Engineer: The target is a bacterial DUF86 domain-containing protein: MVPLGIDREKIALQLERLEEYLKELEDIKERFKKGEEDKALLPAVERLLQITTEECLNIGSHLIAGLGLKRADTYKEVFVRLKDAGIISGKLGTVMEEFASFRNRLVHLYYEVSRKEIISKLEETGFLREFAQQILAYLEKNQT

The starting binder is a nanobody, numbered sequentially along its chain: EVQLVESGGGLVQAGGSLRLSCVASGITFDLYFMAWYRQPPGNERDWVATIWGDDTYYADSVKGRFTVSRDNAKNTLYLQMNSLEPEDTATYYCWDYINQIWGQGTLVTVSS

Computed backbone of the complex, before any changes:
Amino acid sequence: MVPLGIDREKIALQLERLEEYLKELEDIKERFKKGEEDKALLPAVERLLQITTEECLNIGSHLIAGLGLKRADTYKEVFVRLKDAGIISGKLGTVMEEFASFRNRLVHLYYEVSRKEIISKLEETGFLREFAQQILAYLEKNQT
Amino acid sequence: EVQLVESGGGLVQAGGSLRLSCVASGITFDLYFMAWYRQPPGNERDWVATIWGDDTYYADSVKGRFTVSRDNAKNTLYLQMNSLEPEDTATYYCWDYINQIWGQGTLVTVSS
Repeated sequence: MVPLGIDREKIALQLERLEEYLKELEDIKERFKKGEEDKALLPAVERLLQITTEECLNIGSHLIAGLGLKRADTYKEVFVRLKDAGIISGKLGTVMEEFASFRNRLVHLYYEVSRKEIISKLEETGFLREFAQQILAYLEKNQT
Repeated sequence: EVQLVESGGGLVQAGGSLRLSCVASGITFDLYFMAWYRQPPGNERDWVATIWGDDTYYADSVKGRFTVSRDNAKNTLYLQMNSLEPEDTATYYCWDYINQIWGQGTLVTVSS
């Protein structure tokens, strides 16, 4: 099957949305550092962690299809395919697999996800920004 | 259930020092993400200091005078308050971000 190619306009919009979510997460981190205790902030972090990871998955799936890479049958496999293709680093791929697992727990097992786990993942969102950066670097290297 | 109990408040002369304690019971998560707040008489609750893992953050009004710390062996959060001013007069509360619970408060009165 001939690869369909990357829709660069669509992936630019996906990266723009990812940037917006990352900015919101980073703003909440700063608000916590400055003593905001609003009980709504933790649910907002939970939601943002979910949708930010989903956007990373959407970008990864777009690249898999457009580049004709081996199909991913699970969310974790999306990042395995990107890692194996050299699109993202090995360390980043492993961390992104953990985010995929965490996202699945939020959606399917939300009663079991503690506030401590949400805080721990919030501390790791710098890796989600690194994902955006490595994807952008890949796309820049492969411009026509 | 988690409970936070503050102590160490009292009357102190301007320029003096106090150390507040916040003793936690129940599932404490090693006091990983905690804060001190204060409520001056007739005013809203103001943020004082935060401890988040190994990092600490302070309101501008207390920076250099107050130090937040914890002792996990005693399940206790501390606030060392030096060079106290009458404007520091307030009820001081500890807050647990993970458990989303307040302590009962301890009154600090700084006389001129």

Where do they meet?

Analyst: On the target's helices around F32 and K33 and from R115 to E123, plus its loop from G35 to D38. All structures and binding outcomes here are computed predictions, not measurements.

Engineer: Will the target be bound less tightly after replacing the binder's F with W at position 33?

Analyst: Yes, far less tightly, the prediction says. This CDR1 phenylalanine packs against the target's F32 and I119. Tryptophan yields no reliable pose, perhaps because its double ring is too bulky for that hydrophobic spot.

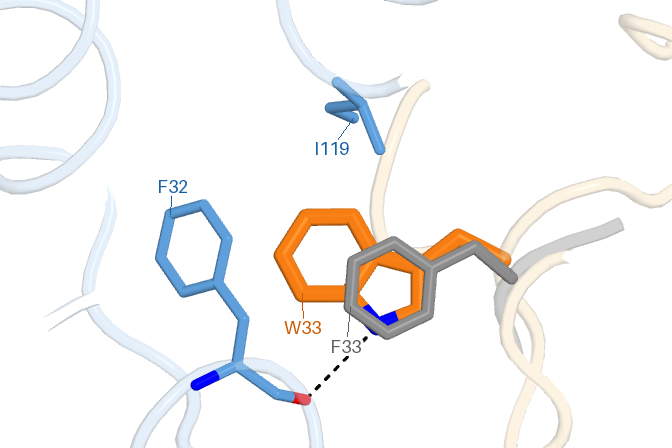
F to W at position 33 beside target F32 and I119, with the old side chain gray, the new one orange and target residues blue. These views use one predicted model apiece and draw its polar contacts as dashes; some don't hold up in repeat predictions, and the text doesn't count them.

Engineer: Can a variant with Y to W at 32, Y to L at 97 and Q to E at 100 out-bind the start?

Analyst: No, it is predicted to fall short. Binder Y32 hydrogen-bonds to target E123, while in CDR3, Y97 touches target F32 and Q100 lies against target K39 and R115. Glutamate might seem suited to those positive neighbours, but no dependable pose emerges to show its effect.

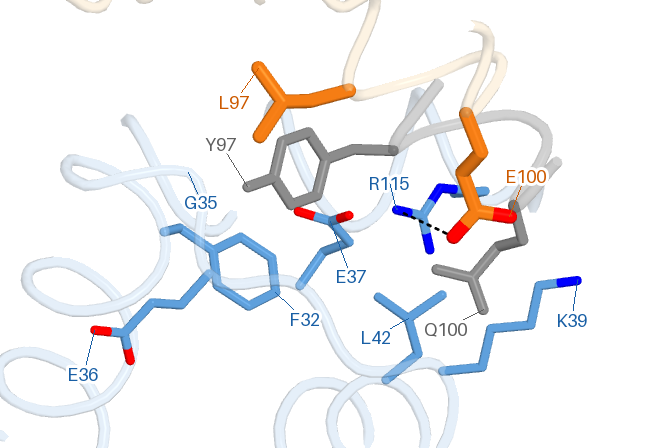
Y to L at 97 and Q to E at 100, near target F32, K39 and R115.

Engineer: Would F to L at 33, W to P at 52 and N to D at 99 help or hurt?

Analyst: Hurt badly, in the model, leaving the pose uncertain. Binder N99 only grazes target R115, but W52 in CDR2 covers target F32, K33, I119, L122 and E123. Proline cannot span that surface, making it a suspect, though the replacements aren't separated.

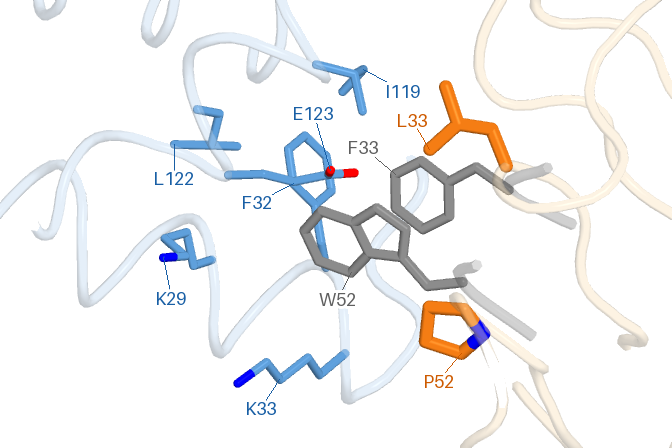
W to P at 52 and F to L at 33, overlaid on the earlier pose near target F32, K33, I119 and E123.

Engineer: Is the variant with I to P at 98 a worse binder than the start?

Analyst: Yes, its predicted binding is worse. This CDR3 residue moves from target K116 to I119. Binder T50 gains a backbone bond to target K33, but W52 loses its bond to target E123 and other packing slips. Proline's rigidity may shift the fit.

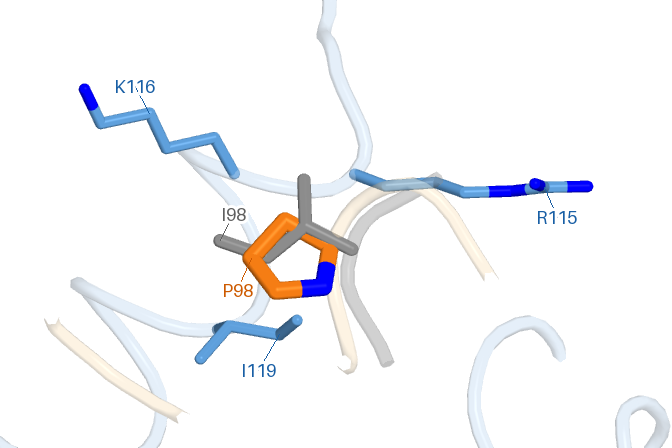
I to P at 98, with target R115, K116 and I119.

Engineer: Does F to Y at 29 loosen the hold on the target?

Analyst: No, the modelled hold is tighter, making this the best design so far. Both rings at this CDR1 position pack against target K116. The added hydroxyl may suit those polar surroundings, but no new contact explains the gain.

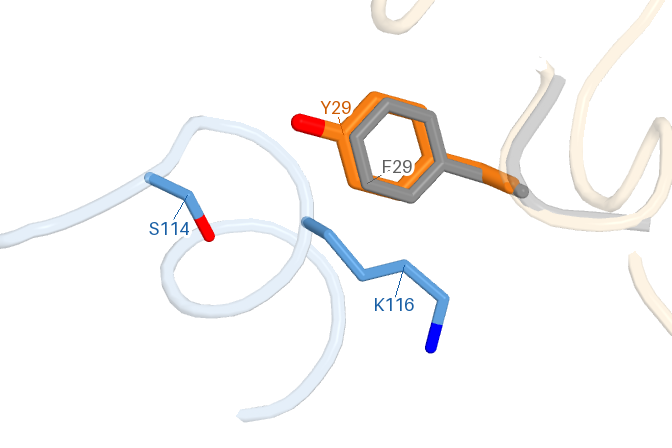
F to Y at 29, near target S114 and K116.

Engineer: With Y29 kept, can Y to Q at 97 do better?

Analyst: No, it falls short in the prediction. Glutamine bonds to the backbone of target E36 but gives up tyrosine's packing on F32 and E37. Binder W52 also loses its bond to target E123, and binder D55 comes near that like charge. The polar contact apparently cannot repay those costs.

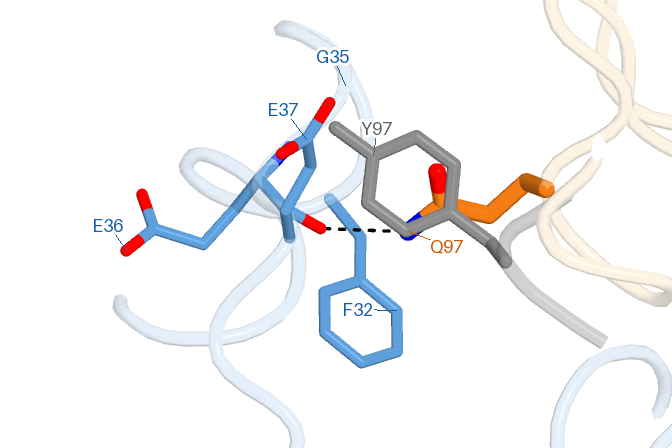
Y to Q at 97, beside target F32, E36 and E37.

Engineer: On the Y29 design, would Y to W at 32, Y to L at 97 and Q to E at 100 help or hurt?

Analyst: They are predicted to hurt greatly. The original residues reach target K116 and E123, F32 and E37, and K39 and R115, respectively. Again this trio gives no trustworthy pose, so the cause stays open.

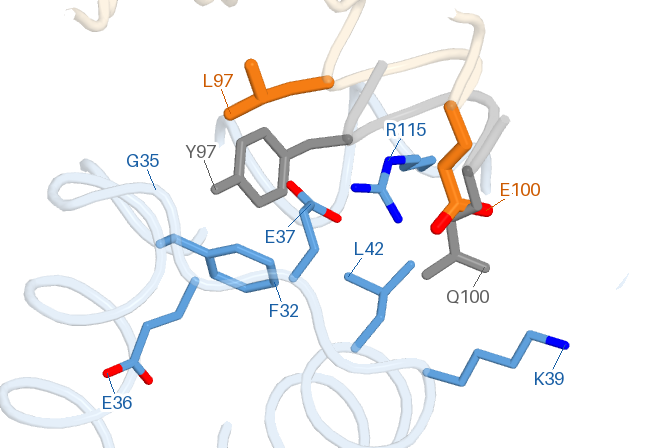
Y to L at 97 and Q to E at 100, with target F32, E37, K39 and R115.

Engineer: Is a variant with F to N at 33, T to V at 50 and Q to Y at 100 worse than the best design so far?

Analyst: Yes, much worse as computed, with no settled pose. Asparagine puts a small polar group where a ring met target F32 and I119. Valine removes the hydroxyl of binder T50, in CDR2 near target K33, and tyrosine adds bulk by target K39 and R115. Any could contribute.

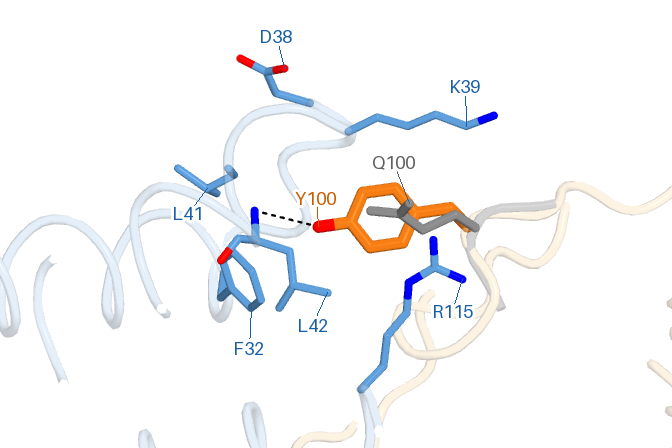
Q to Y at 100, near target K39, L42 and R115.

Engineer: Will binding weaken after Y to R at 32, T to V at 50 and Y to M at 57?

Analyst: Yes, it is expected to weaken sharply, and the placement is unreliable. Arginine could pair with target E123, but would also sit near positive K116. Methionine removes a CDR2 ring lying against target K33. Their separate effects are unknown.

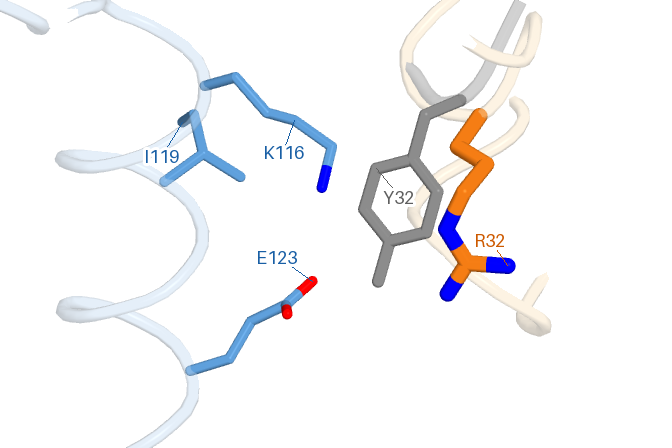
Y to R at 32, overlaid on the earlier pose near target K116, I119 and E123.

Engineer: Can T to Y at 50, Y to Q at 57 and W to Y at 95 beat the best design so far?

Analyst: No, the prediction falls far short and offers no convincing pose. Tyrosine at 50 may crowd target F32, K33 and G35, which threonine only brushes. The other replacements remove the ring against target K33 and shrink the CDR3 ring against target E37 and K39.

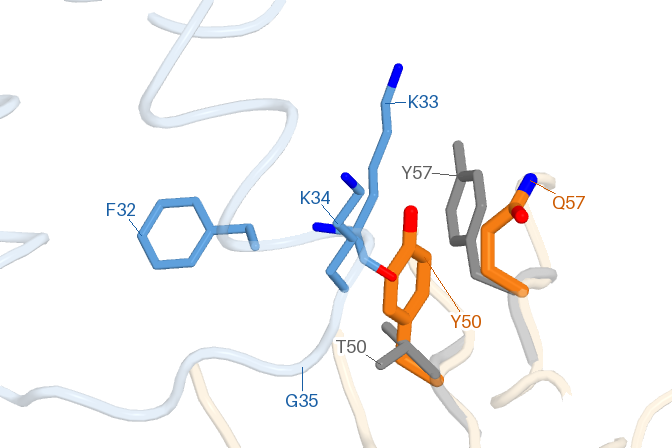
T to Y at 50 and Y to Q at 57, overlaid on the earlier pose by target F32 through G35.

Engineer: Would Y to D at 29, Y to F at 32 and T to R at 50 help or hurt?

Analyst: Hurt severely, by prediction. The binder loses a ring against target K116 and the hydroxyl suited to bonding E123, and gains a long positive side chain near target K33. Without a credible pose, these remain possible causes.

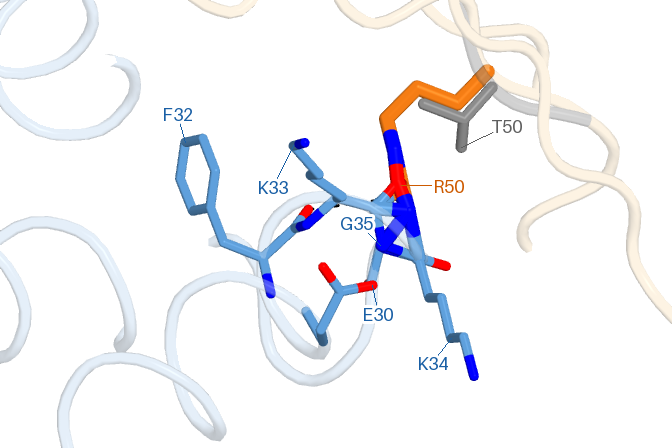
T to R at 50, near target F32, K33, K34 and G35.

Engineer: Is the variant with Y to W at 32, F to L at 33 and Y to L at 97 a poorer binder?

Analyst: No, it is predicted to bind better and becomes the best design so far. Binder W32 keeps the contacts with target K116 and E123. Binder L33 retains only target I119, while L97 packs on target F32 and G35. Binder W47 and T50 gain backbone bonds to target K34 and K33, so the smaller leucines may let it settle differently. No single replacement can take the credit.

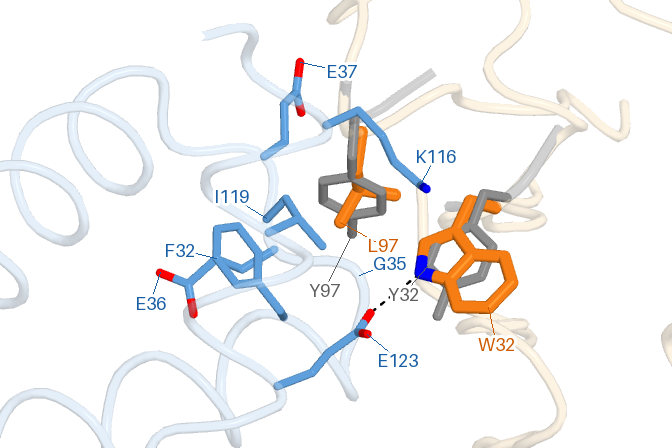
Y to L at 97 and Y to W at 32, with target F32, G35, K116 and E123.

Engineer: From there, is the target held less tightly after Y to D at 29, L to Y at 97 and N to R at 99?

Analyst: Yes, far less tightly in the model. Binder D29 hardly reaches target K116, and R99 finds no steady partner. Binder Y97 bonds to the backbone of target F32 and E36, and D30 forms a salt bridge with target K116. However, binder W47 and T50 lose backbone bonds to target K34 and G35, so the local gains may come at the expense of the wider fit.

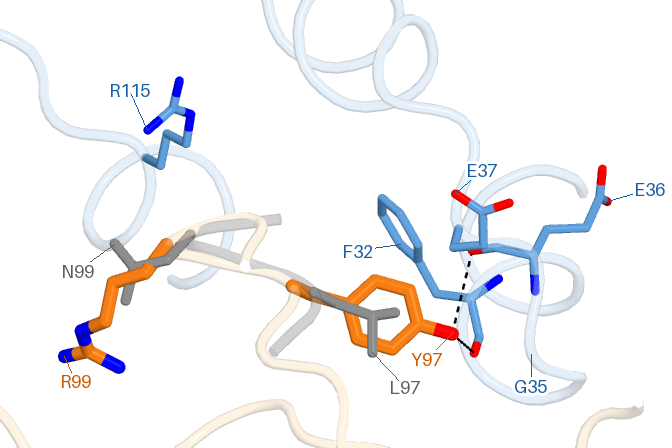
L to Y at 97 and N to R at 99, near target F32, E36 and R115.

Engineer: Can L to K at 97 alone out-bind the best design so far?

Analyst: No, its computed binding falls well short. Lysine still packs on target F32 and adds bonds to its backbone and to R115. Yet binder W47 and T50 lose the same backbone bonds, and W32 leaves target K116. A charge may be poorly accommodated beside the target's phenylalanine.

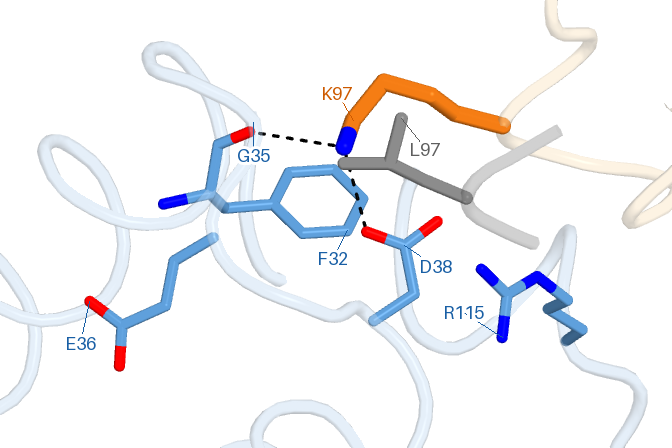
L to K at 97, with target F32, G35 and R115.

Engineer: Would L to A at 33, T to A at 50 and Y to Q at 57 help or hurt?

Analyst: The model says they hurt greatly, and cannot place the binder firmly. They trim the side chain on target I119, the hydroxyl by the K33 and G35 backbone, and the ring against K33. Together, that probably removes too much support.

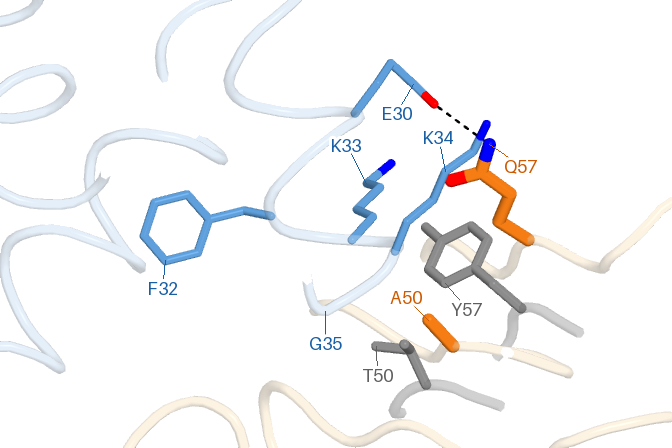
T to A at 50 and Y to Q at 57, near target F32, K33 and G35.

Engineer: Is a variant with W to Y at 32, L to Y at 33 and L to Y at 97 worse than the best design so far?

Analyst: No, it is predicted to be better and takes the lead. Binder Y33 packs on target F32 and I119 and bonds to the backbone of F32 and E36. Binder Y97 spreads over target F32, I119 and E36 through K39, bonding to D38's backbone. Binder Y32 keeps the bond to target E123, and D30 pairs with target K116 as Y29 leaves it.

Since 32 and 97 are back to their original residues, only F to Y at 33 separates this from the earlier Y29 design. Its hydroxyl plausibly anchors the target's loop while its ring preserves the packing.

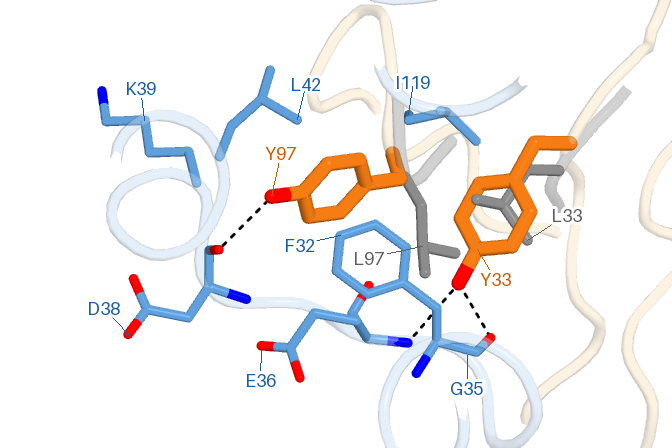
L to Y at 97 and at 33, near target F32, E36, D38 and I119.

Engineer: With those tyrosines kept, will W to Y at 52 weaken binding?

Analyst: Yes, by a wide predicted margin, with no secure pose. Tryptophan spans target K29, F32, K33, I119, L122 and E123 and bonds to I119's backbone. Tyrosine, though aromatic, probably cannot match that breadth or bonding geometry.

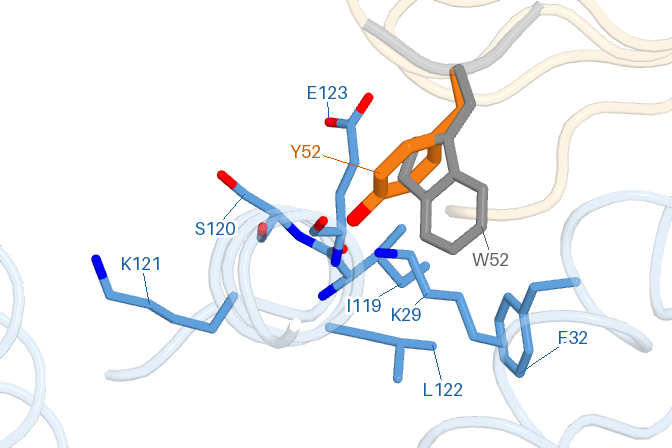
W to Y at 52, overlaid on the earlier pose near target K29, F32, I119, L122 and E123.

Engineer: Which design is best overall?

Analyst: The one carrying F to Y at both 29 and 33, predicted to bind far better than the start, with a confidently modelled interface: EVQLVESGGGLVQAGGSLRLSCVASGITYDLYYMAWYRQPPGNERDWVATIWGDDTYYADSVKGRFTVSRDNAKNTLYLQMNSLEPEDTATYYCWDYINQIWGQGTLVTVSS

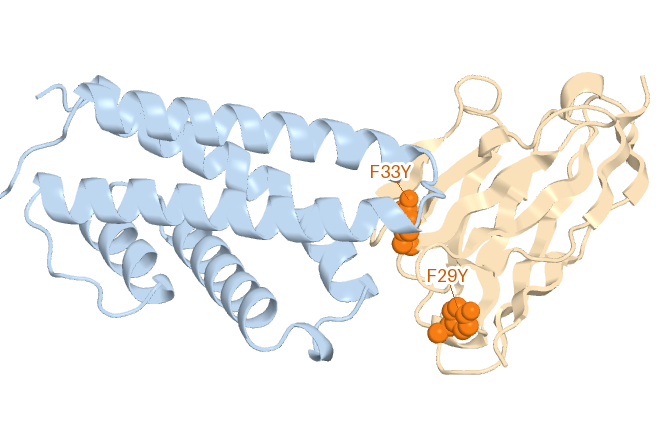
The final complex, target pale blue and binder pale orange, with side chains that differ from the start as orange spheres.

Engineer: What does this target want from a binder?

Analyst: The predictions favor broad packing around its F32 and I119, combined with hydrogen bonds to its backbone. On the binder, that means tryptophan at 52 and tyrosines at 33 and 97, although leucines at those last two serve in one combination. Tyrosine is also favored at 29, for unclear reasons.

In support, binder position 32 offers a hydrogen-bonding ring to target E123, T50 a small hydroxyl to the backbone of target K33 and G35, and Y57 a ring to K33. These change only in combinations, so their individual importance is less certain. Binder Y37, W95 and framework W102 contact target E37.

The predictions disfavor tryptophan at binder position 33, a smaller ring at 52, glutamine or lysine at 97 and proline at 98. They also warn against gaining one polar contact while loosening the surrounding fit.